# Fitting a nanobody to a ProQ/FINO family protein

This site on a ProQ/FINO family protein from an unclassified Ensifer poses a mixed chemical problem. Its loops and strands place leucine, valine and proline beside amides and charged groups, so a binder must cover nonpolar surface without leaving buried polar atoms unpaired. All structures and binding effects here come from calculation, not experiment.

Target sequence: MRDRPSPTRAFKGSSGQVLAREKDVSRGAAINELLTRRIAVLPANVGDPIQPFALGLWKEIRCLLKPELSVSTLRKATGCYVYSRGYQLAMAQPGSVRYDINGLPVETVSDNDRLSAQIIHARLRTGSTRKTP

Starting nanobody (VHH): QVQLQESGGGLVQAGGSLRLSCAASGTISGIQAMGWYRQAPGKEREFVAAIRINGFKNYADSVKGRFTISRDNAKNTVYLQMNSLKPEDTAVYYCAVFKLRASDRGIDIYWGQGTQVTVSS

Computed backbone of the complex, before any changes:
């Protein structure tokens, strides 16, 4: 299965959109299962776009943590998603956008963060490191 | 800079349906998403549904399976089909348009005036 959508989407100027694969959906579900409600910024289905998080979104997500679960459990699940190959590729795209908890756009990814994501994605692609902040 | 024309609200019985529409005009280049929020008396405005320029749709959990958002790209109009309405859906519904700001790469949000939806039990 290819990482990118069909040629029709490429002609519409939607280049740079990264779509969730099965593992991305699993990682998103692992986060949602820890929360008191599901959040729309996470991909629910294969083919949903991977949506970079707004700066500071961690605090909002943390506030939704089920009271019986630990913050470290949520941090681990969130880290798995954020430092995944798909998420970093989405961050690395030209003109990439950050999204709020409801999946609505809030700002473009800064040049520095986009370049950092390119470096992290390159490392994940080669398999030399699993996660790099 | 962006003008929004909302319509379609009203009074319906529980289990009924309504269709809201919101047409955007003016300087519409740069629109990234259009959607709907609602505000019941004494509550904060809450997200309902949105559609991004690429066609991807998001829904609040409370409306999934009952509400459907769609967009007519030629008219820059978003629609919210609301089925199986419940008294707790009673609120003022606001259209929102999310537009990329050229000057600093932020997003401006444009709000409609709101349309009342009332669902009687």

Numbering is sequential along each chain and follows no antibody scheme. Each round makes substitutions in the current lead, initially the starting nanobody.

## Round 1: p.Asn58Lys

The CDR2 substitution p.Asn58Lys is predicted to be severely damaging. Binder Asn58 rests against target Ala40 and hydrogen-bonds to the target backbone at Asn102 and Gly103. A long, charged lysine may not reproduce that arrangement, though the variant cannot be placed reliably.

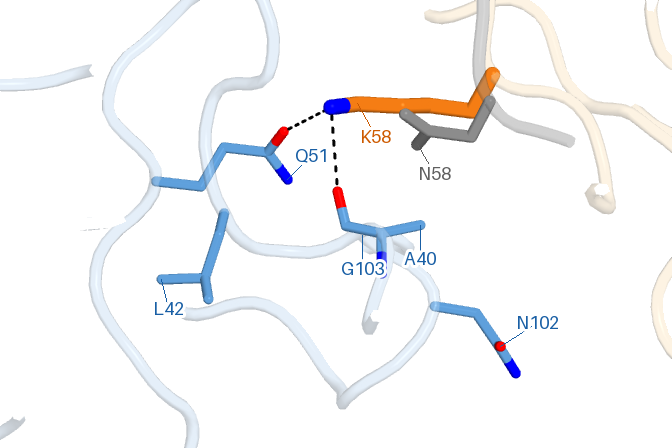
The p.Asn58Lys site near target Ala40, Asn102 and Gly103, with the old side chain gray, the new one orange and target residues blue. The close-ups each come from a single predicted structure, whose polar contacts are dashed; only those that persist from model to model count as bonds in the text.

## Round 2: p.Arg52Phe, p.Phe56Trp, p.Gly106Arg

Together, p.Arg52Phe, p.Phe56Trp and p.Gly106Arg are predicted to weaken binding greatly. Binder Arg52 hydrogen-bonds to target Gln51 and Tyr99, which phenylalanine cannot do. Binder Phe56 covers target Asp48 and Pro49, while binder Gly106 grazes target Val106. No dependable complex emerges, and the blame cannot be divided.

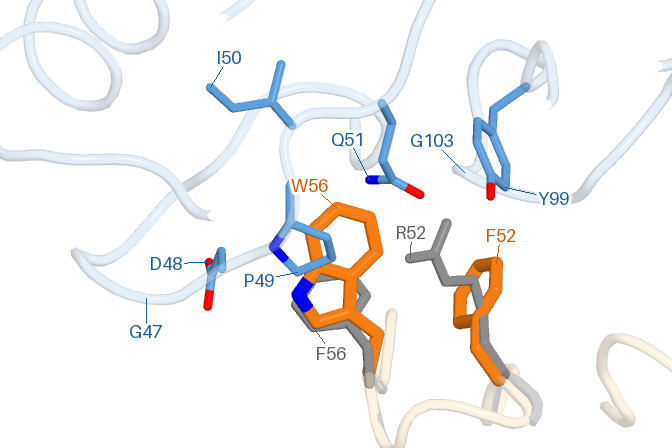
Substitutions p.Arg52Phe and p.Phe56Trp, overlaid on the earlier pose near target Asp48, Pro49, Gln51 and Tyr99.

## Round 3: p.Tyr59Thr, p.Gly106Ala, p.Ile107Leu

For p.Tyr59Thr, p.Gly106Ala and p.Ile107Leu, the predicted effect is strongly negative. Of the three original binder residues, only Ile107 makes substantial contact, against target Pro105 and Val106. Leucine's different branching might fit poorly, but the variant's placement is too uncertain to tell.

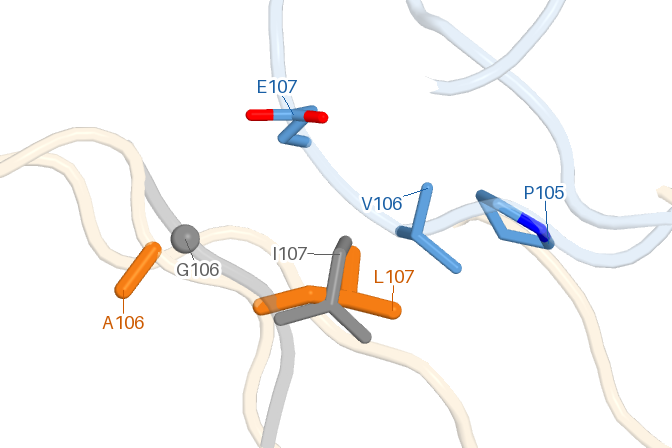
Substitutions p.Ile107Leu and p.Gly106Ala beside target Pro105, Val106 and Glu107.

## Round 4: p.Ile53Ser, p.Asn58Lys

With p.Ile53Ser and p.Asn58Lys, the nanobody is predicted to bind far more weakly. Its position on the target is unresolved. Binder Ile53 has no lasting target contact, and round 1 suggests that replacing the hydrogen-bonded Asn58 is enough to explain the loss.

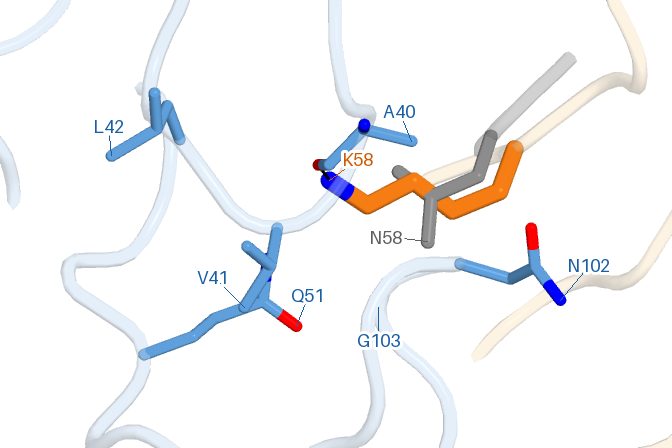
The p.Asn58Lys site with target Ala40, Gln51, Asn102 and Gly103.

## Round 5: p.Gly106Leu

In CDR3, p.Gly106Leu is predicted to strengthen binding. Where glycine only brushes target Val106, leucine lies against target Glu107. Binder Ile107 also gains contact with that glutamate and a main-chain hydrogen bond to target Val106, although binder Tyr37 loses target Leu104. Leucine adds surface and is less flexible than glycine, which may steady the loop along the target strand. This variant becomes the current lead.

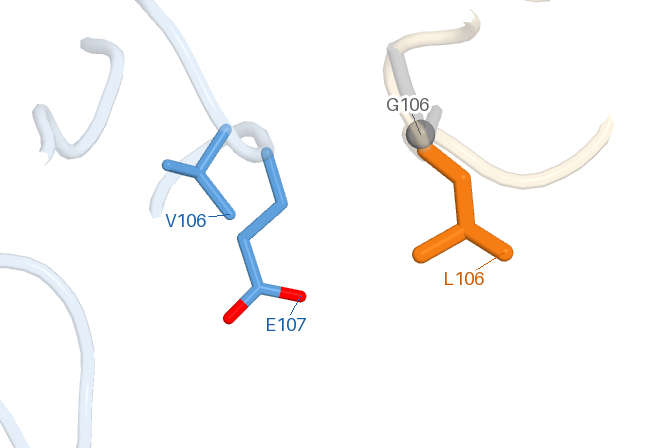
Substitution p.Gly106Leu next to target Val106 and Glu107.

## Round 6: p.Asn58Lys

On this background, p.Asn58Lys is predicted to be damaging. Lysine keeps contact with target Ala40 and hydrogen-bonds to its backbone, but gives up the bonds to target Asn102 and Gly103. The short amide apparently suits these surroundings better.

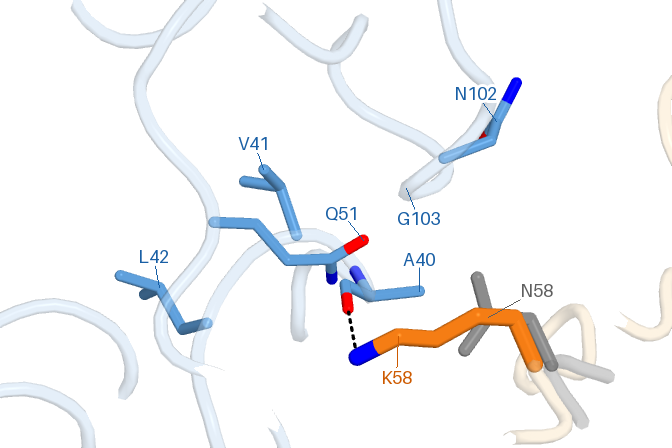
Substitution p.Asn58Lys among target Ala40, Gln51, Asn102 and Gly103.

## Round 7: p.Phe98Tyr

The predicted effect of p.Phe98Tyr in CDR3 is negative. Either ring sits against target Leu104 and Pro105, so the contacts do not explain the difference. One possibility is the cost of stripping water from a hydroxyl near nonpolar surface.

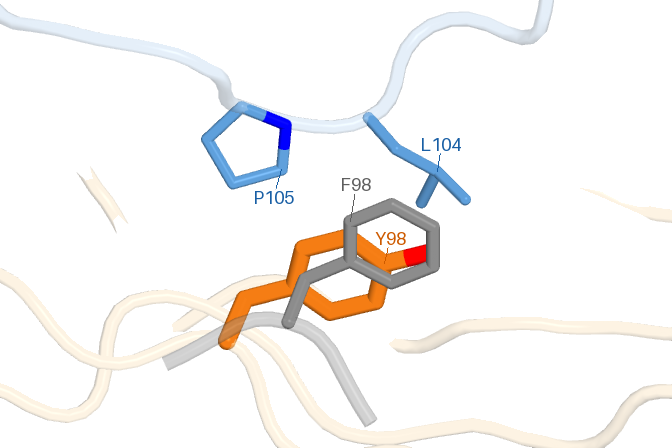
Substitution p.Phe98Tyr beside target Leu104 and Pro105.

## Round 8: p.Arg52Leu, p.Asn54Thr, p.Phe56Tyr

Combining p.Arg52Leu, p.Asn54Thr and p.Phe56Tyr is predicted to weaken binding sharply. Binder Thr54 retains a hydrogen bond to target Gln17, and binder Tyr56 adds one to target Asp48. However, binder Leu52 only skims the surface, forfeiting arginine's bonds to target Gln51 and Tyr99. That uncompensated loss may contribute.

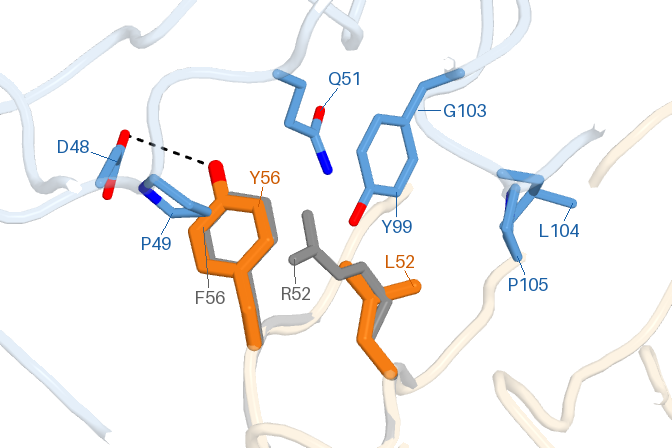
Substitutions p.Arg52Leu and p.Phe56Tyr near target Asp48, Pro49, Gln51 and Tyr99.

## Round 9: p.Asn54Thr, p.Asn58Lys

The variant with p.Asn54Thr and p.Asn58Lys is predicted to bind more weakly. Binder Thr54 touches target Gln17 without asparagine's hydrogen bond. Binder Lys58 again trades the backbone of target Asn102 and Gly103 for that of Ala40, and binder Ala50 loses target Leu104. The resemblance to round 6 suggests that lysine is involved.

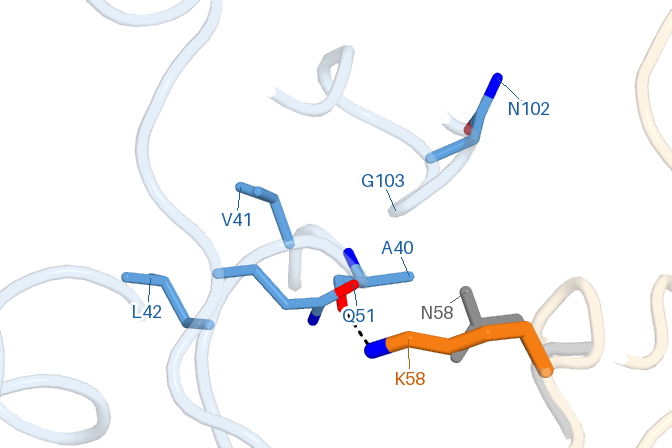
The p.Asn58Lys site beside target Ala40, Asn102 and Gly103.

## Round 10: p.Arg52Leu, p.Asn58Lys, p.Ile109Arg

The set p.Arg52Leu, p.Asn58Lys and p.Ile109Arg is predicted to be advantageous. The nanobody shifts, and its Lys58 hydrogen-bonds to target Gln51 and the Ala40 backbone while resting on Gly103. Binder Leu52 makes only glancing contact, and binder Phe56 exchanges target Asp48 for Leu19. Neither residue at binder position 109 engages the target consistently.

Plausibly, removing binder Arg52 frees space and removes a nearby positive charge, letting lysine take over target Gln51. This would explain why Leu52 and Lys58 fare poorly apart, although a contribution from Arg109 cannot be excluded. All three substitutions enter the current lead.

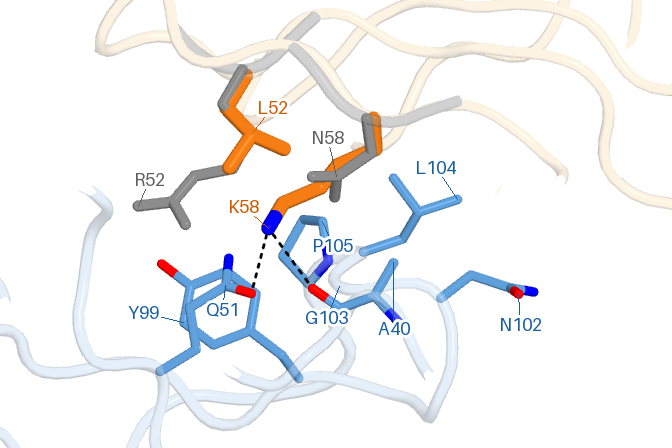
Substitutions p.Asn58Lys and p.Arg52Leu with target Ala40, Gln51, Tyr99 and Gly103.

## Round 11: p.Leu52Phe, p.Lys58Leu, p.Arg105Asn

Introducing p.Leu52Phe, p.Lys58Leu and p.Arg105Asn is predicted to be highly damaging. The nanobody docks differently, with its Phe52 on target Pro105 and Val106. Binder positions 58 and 105 disengage, losing lysine's hydrogen bonds and arginine's links to target Glu107, Thr108 and Ser110. The new aromatic contact seems insufficient compensation.

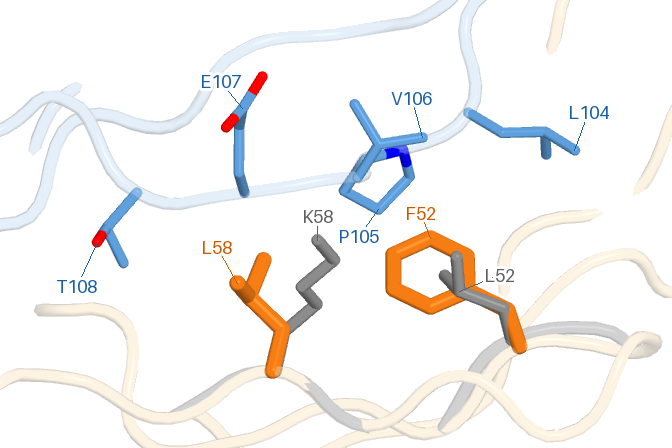
Substitutions p.Lys58Leu and p.Leu52Phe near target Leu104 through Thr108, with the old binder superimposed on the new pose.

## Round 12: p.Ala50Glu, p.Leu52Phe, p.Ile107Tyr

For p.Ala50Glu, p.Leu52Phe and p.Ile107Tyr, the predicted effect is large and negative. Binder Ala50 meets target Leu104, and binder Ile107 lines target Pro105 through Glu107. Charge at the first position and bulk at the second could disrupt these fits, but there is no trustworthy arrangement to inspect.

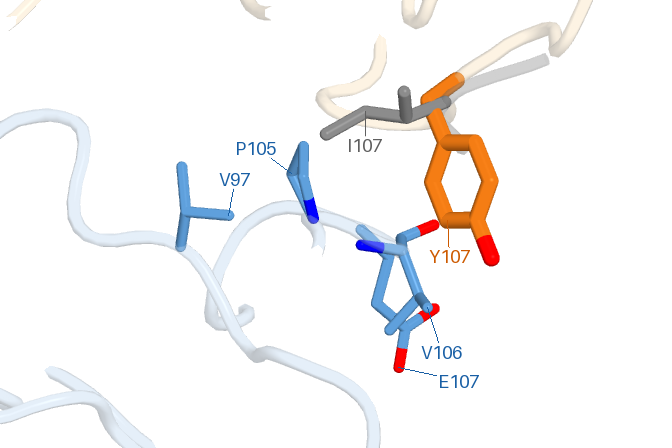
Substitution p.Ile107Tyr, overlaid on the earlier pose near target Val97, Pro105, Val106 and Glu107.

## Round 13: p.Phe56Tyr

Alone, p.Phe56Tyr is predicted to weaken binding. The ring stays on target Pro49 and gains a hydrogen bond to target Asp48, but leaves target Leu19. Since water competes for polar groups, the added bond may be worth less than the lost nonpolar contact.

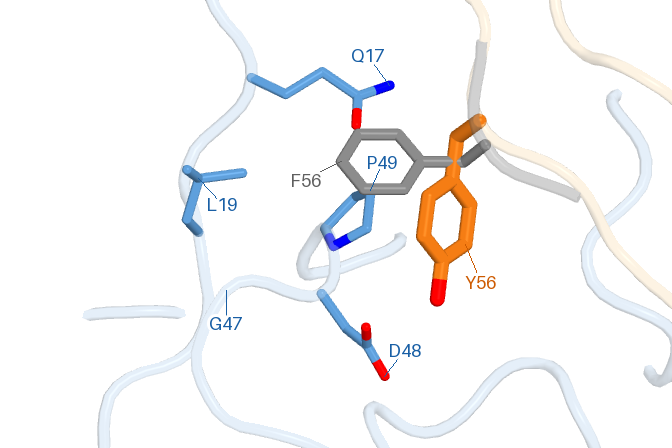
Substitution p.Phe56Tyr among target Leu19, Asp48 and Pro49.

## Round 14: p.Ala33Ser, p.Phe56Trp, p.Phe98Tyr

Carrying p.Ala33Ser, p.Phe56Trp and p.Phe98Tyr, the nanobody is predicted to bind much more weakly. Its binding geometry is uncertain. In the current lead, Ala33 and Phe98 both touch target Pro105, where hydroxyls may be unwelcome, as round 7 suggests for tyrosine. Tryptophan could also crowd target Leu19 and Pro49.

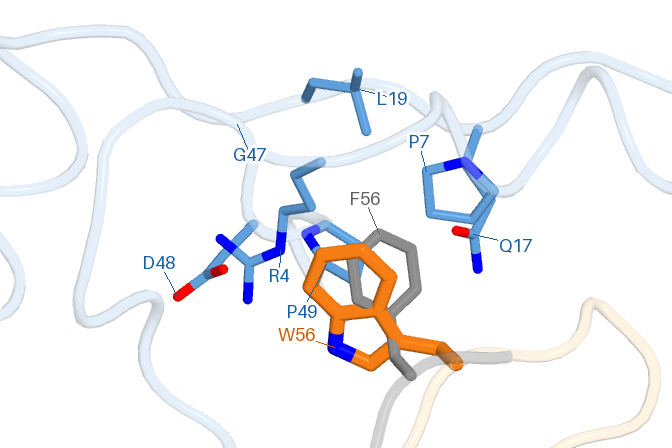
Substitution p.Phe56Trp near target Gln17, Leu19, Asp48 and Pro49.

## Round 15: p.Gln32Leu, p.Asn54Thr

With p.Gln32Leu and p.Asn54Thr, the nanobody is predicted to bind more tightly. In CDR1, leucine keeps glutamine's contact with target Pro105 and may better match its nonpolar ring. Binder Thr54 stays against target Gln17 without the hydrogen bond, while binder Arg105 loses its salt bridge to target Glu107 and its hydrogen bonds to target Thr108. The contacts alone do not explain the gain, and neither substitution can be credited separately. Both are kept.

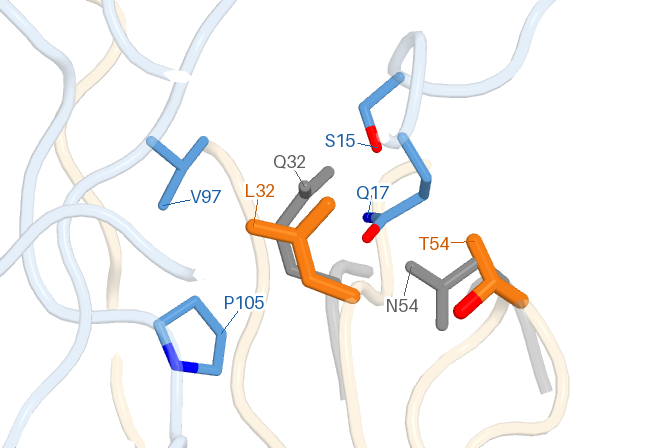
Substitutions p.Asn54Thr and p.Gln32Leu with target Ser15, Gln17, Val97 and Pro105.

## The final design

The round 15 variant is the best overall and is predicted to bind far more tightly than the start. It carries p.Gln32Leu, p.Arg52Leu, p.Asn54Thr, p.Asn58Lys, p.Gly106Leu and p.Ile109Arg.

Final sequence: QVQLQESGGGLVQAGGSLRLSCAASGTISGILAMGWYRQAPGKEREFVAAILITGFKKYADSVKGRFTISRDNAKNTVYLQMNSLKPEDTAVYYCAVFKLRASDRLIDRYWGQGTQVTVSS

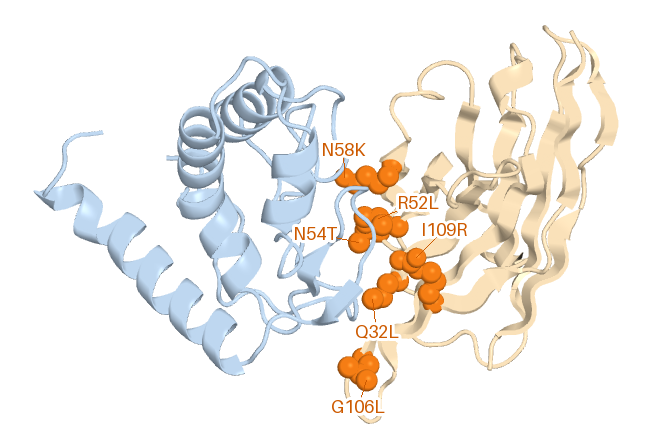
The final complex, with the target pale blue, the binder pale orange and side chains that differ from the start as orange spheres.

## What this target asks of a binder

The predictions favor nonpolar cover for target Leu104 and Pro105, supplied by binder Leu32, Phe47, Phe98 and Ile107 and the small Ala33 and Ala50. Along the adjoining target strand, they prefer leucine to glycine at binder position 106.

In CDR2, they favor Phe56 against target Leu19 and Pro49, and accommodate Thr54 beside target Gln17. Binder positions 52 and 58 appear best chosen together: every lead offers target Gln51 a hydrogen bond, first from Arg52 alongside Asn58, then from Lys58 alongside Leu52.

The predictions disfavor binder Lys58 while Arg52 remains, and tyrosine at binder position 56 or 98. Binder Glu50, Phe52, Trp56 and Tyr107 also warrant caution, though that evidence comes only from combined substitutions.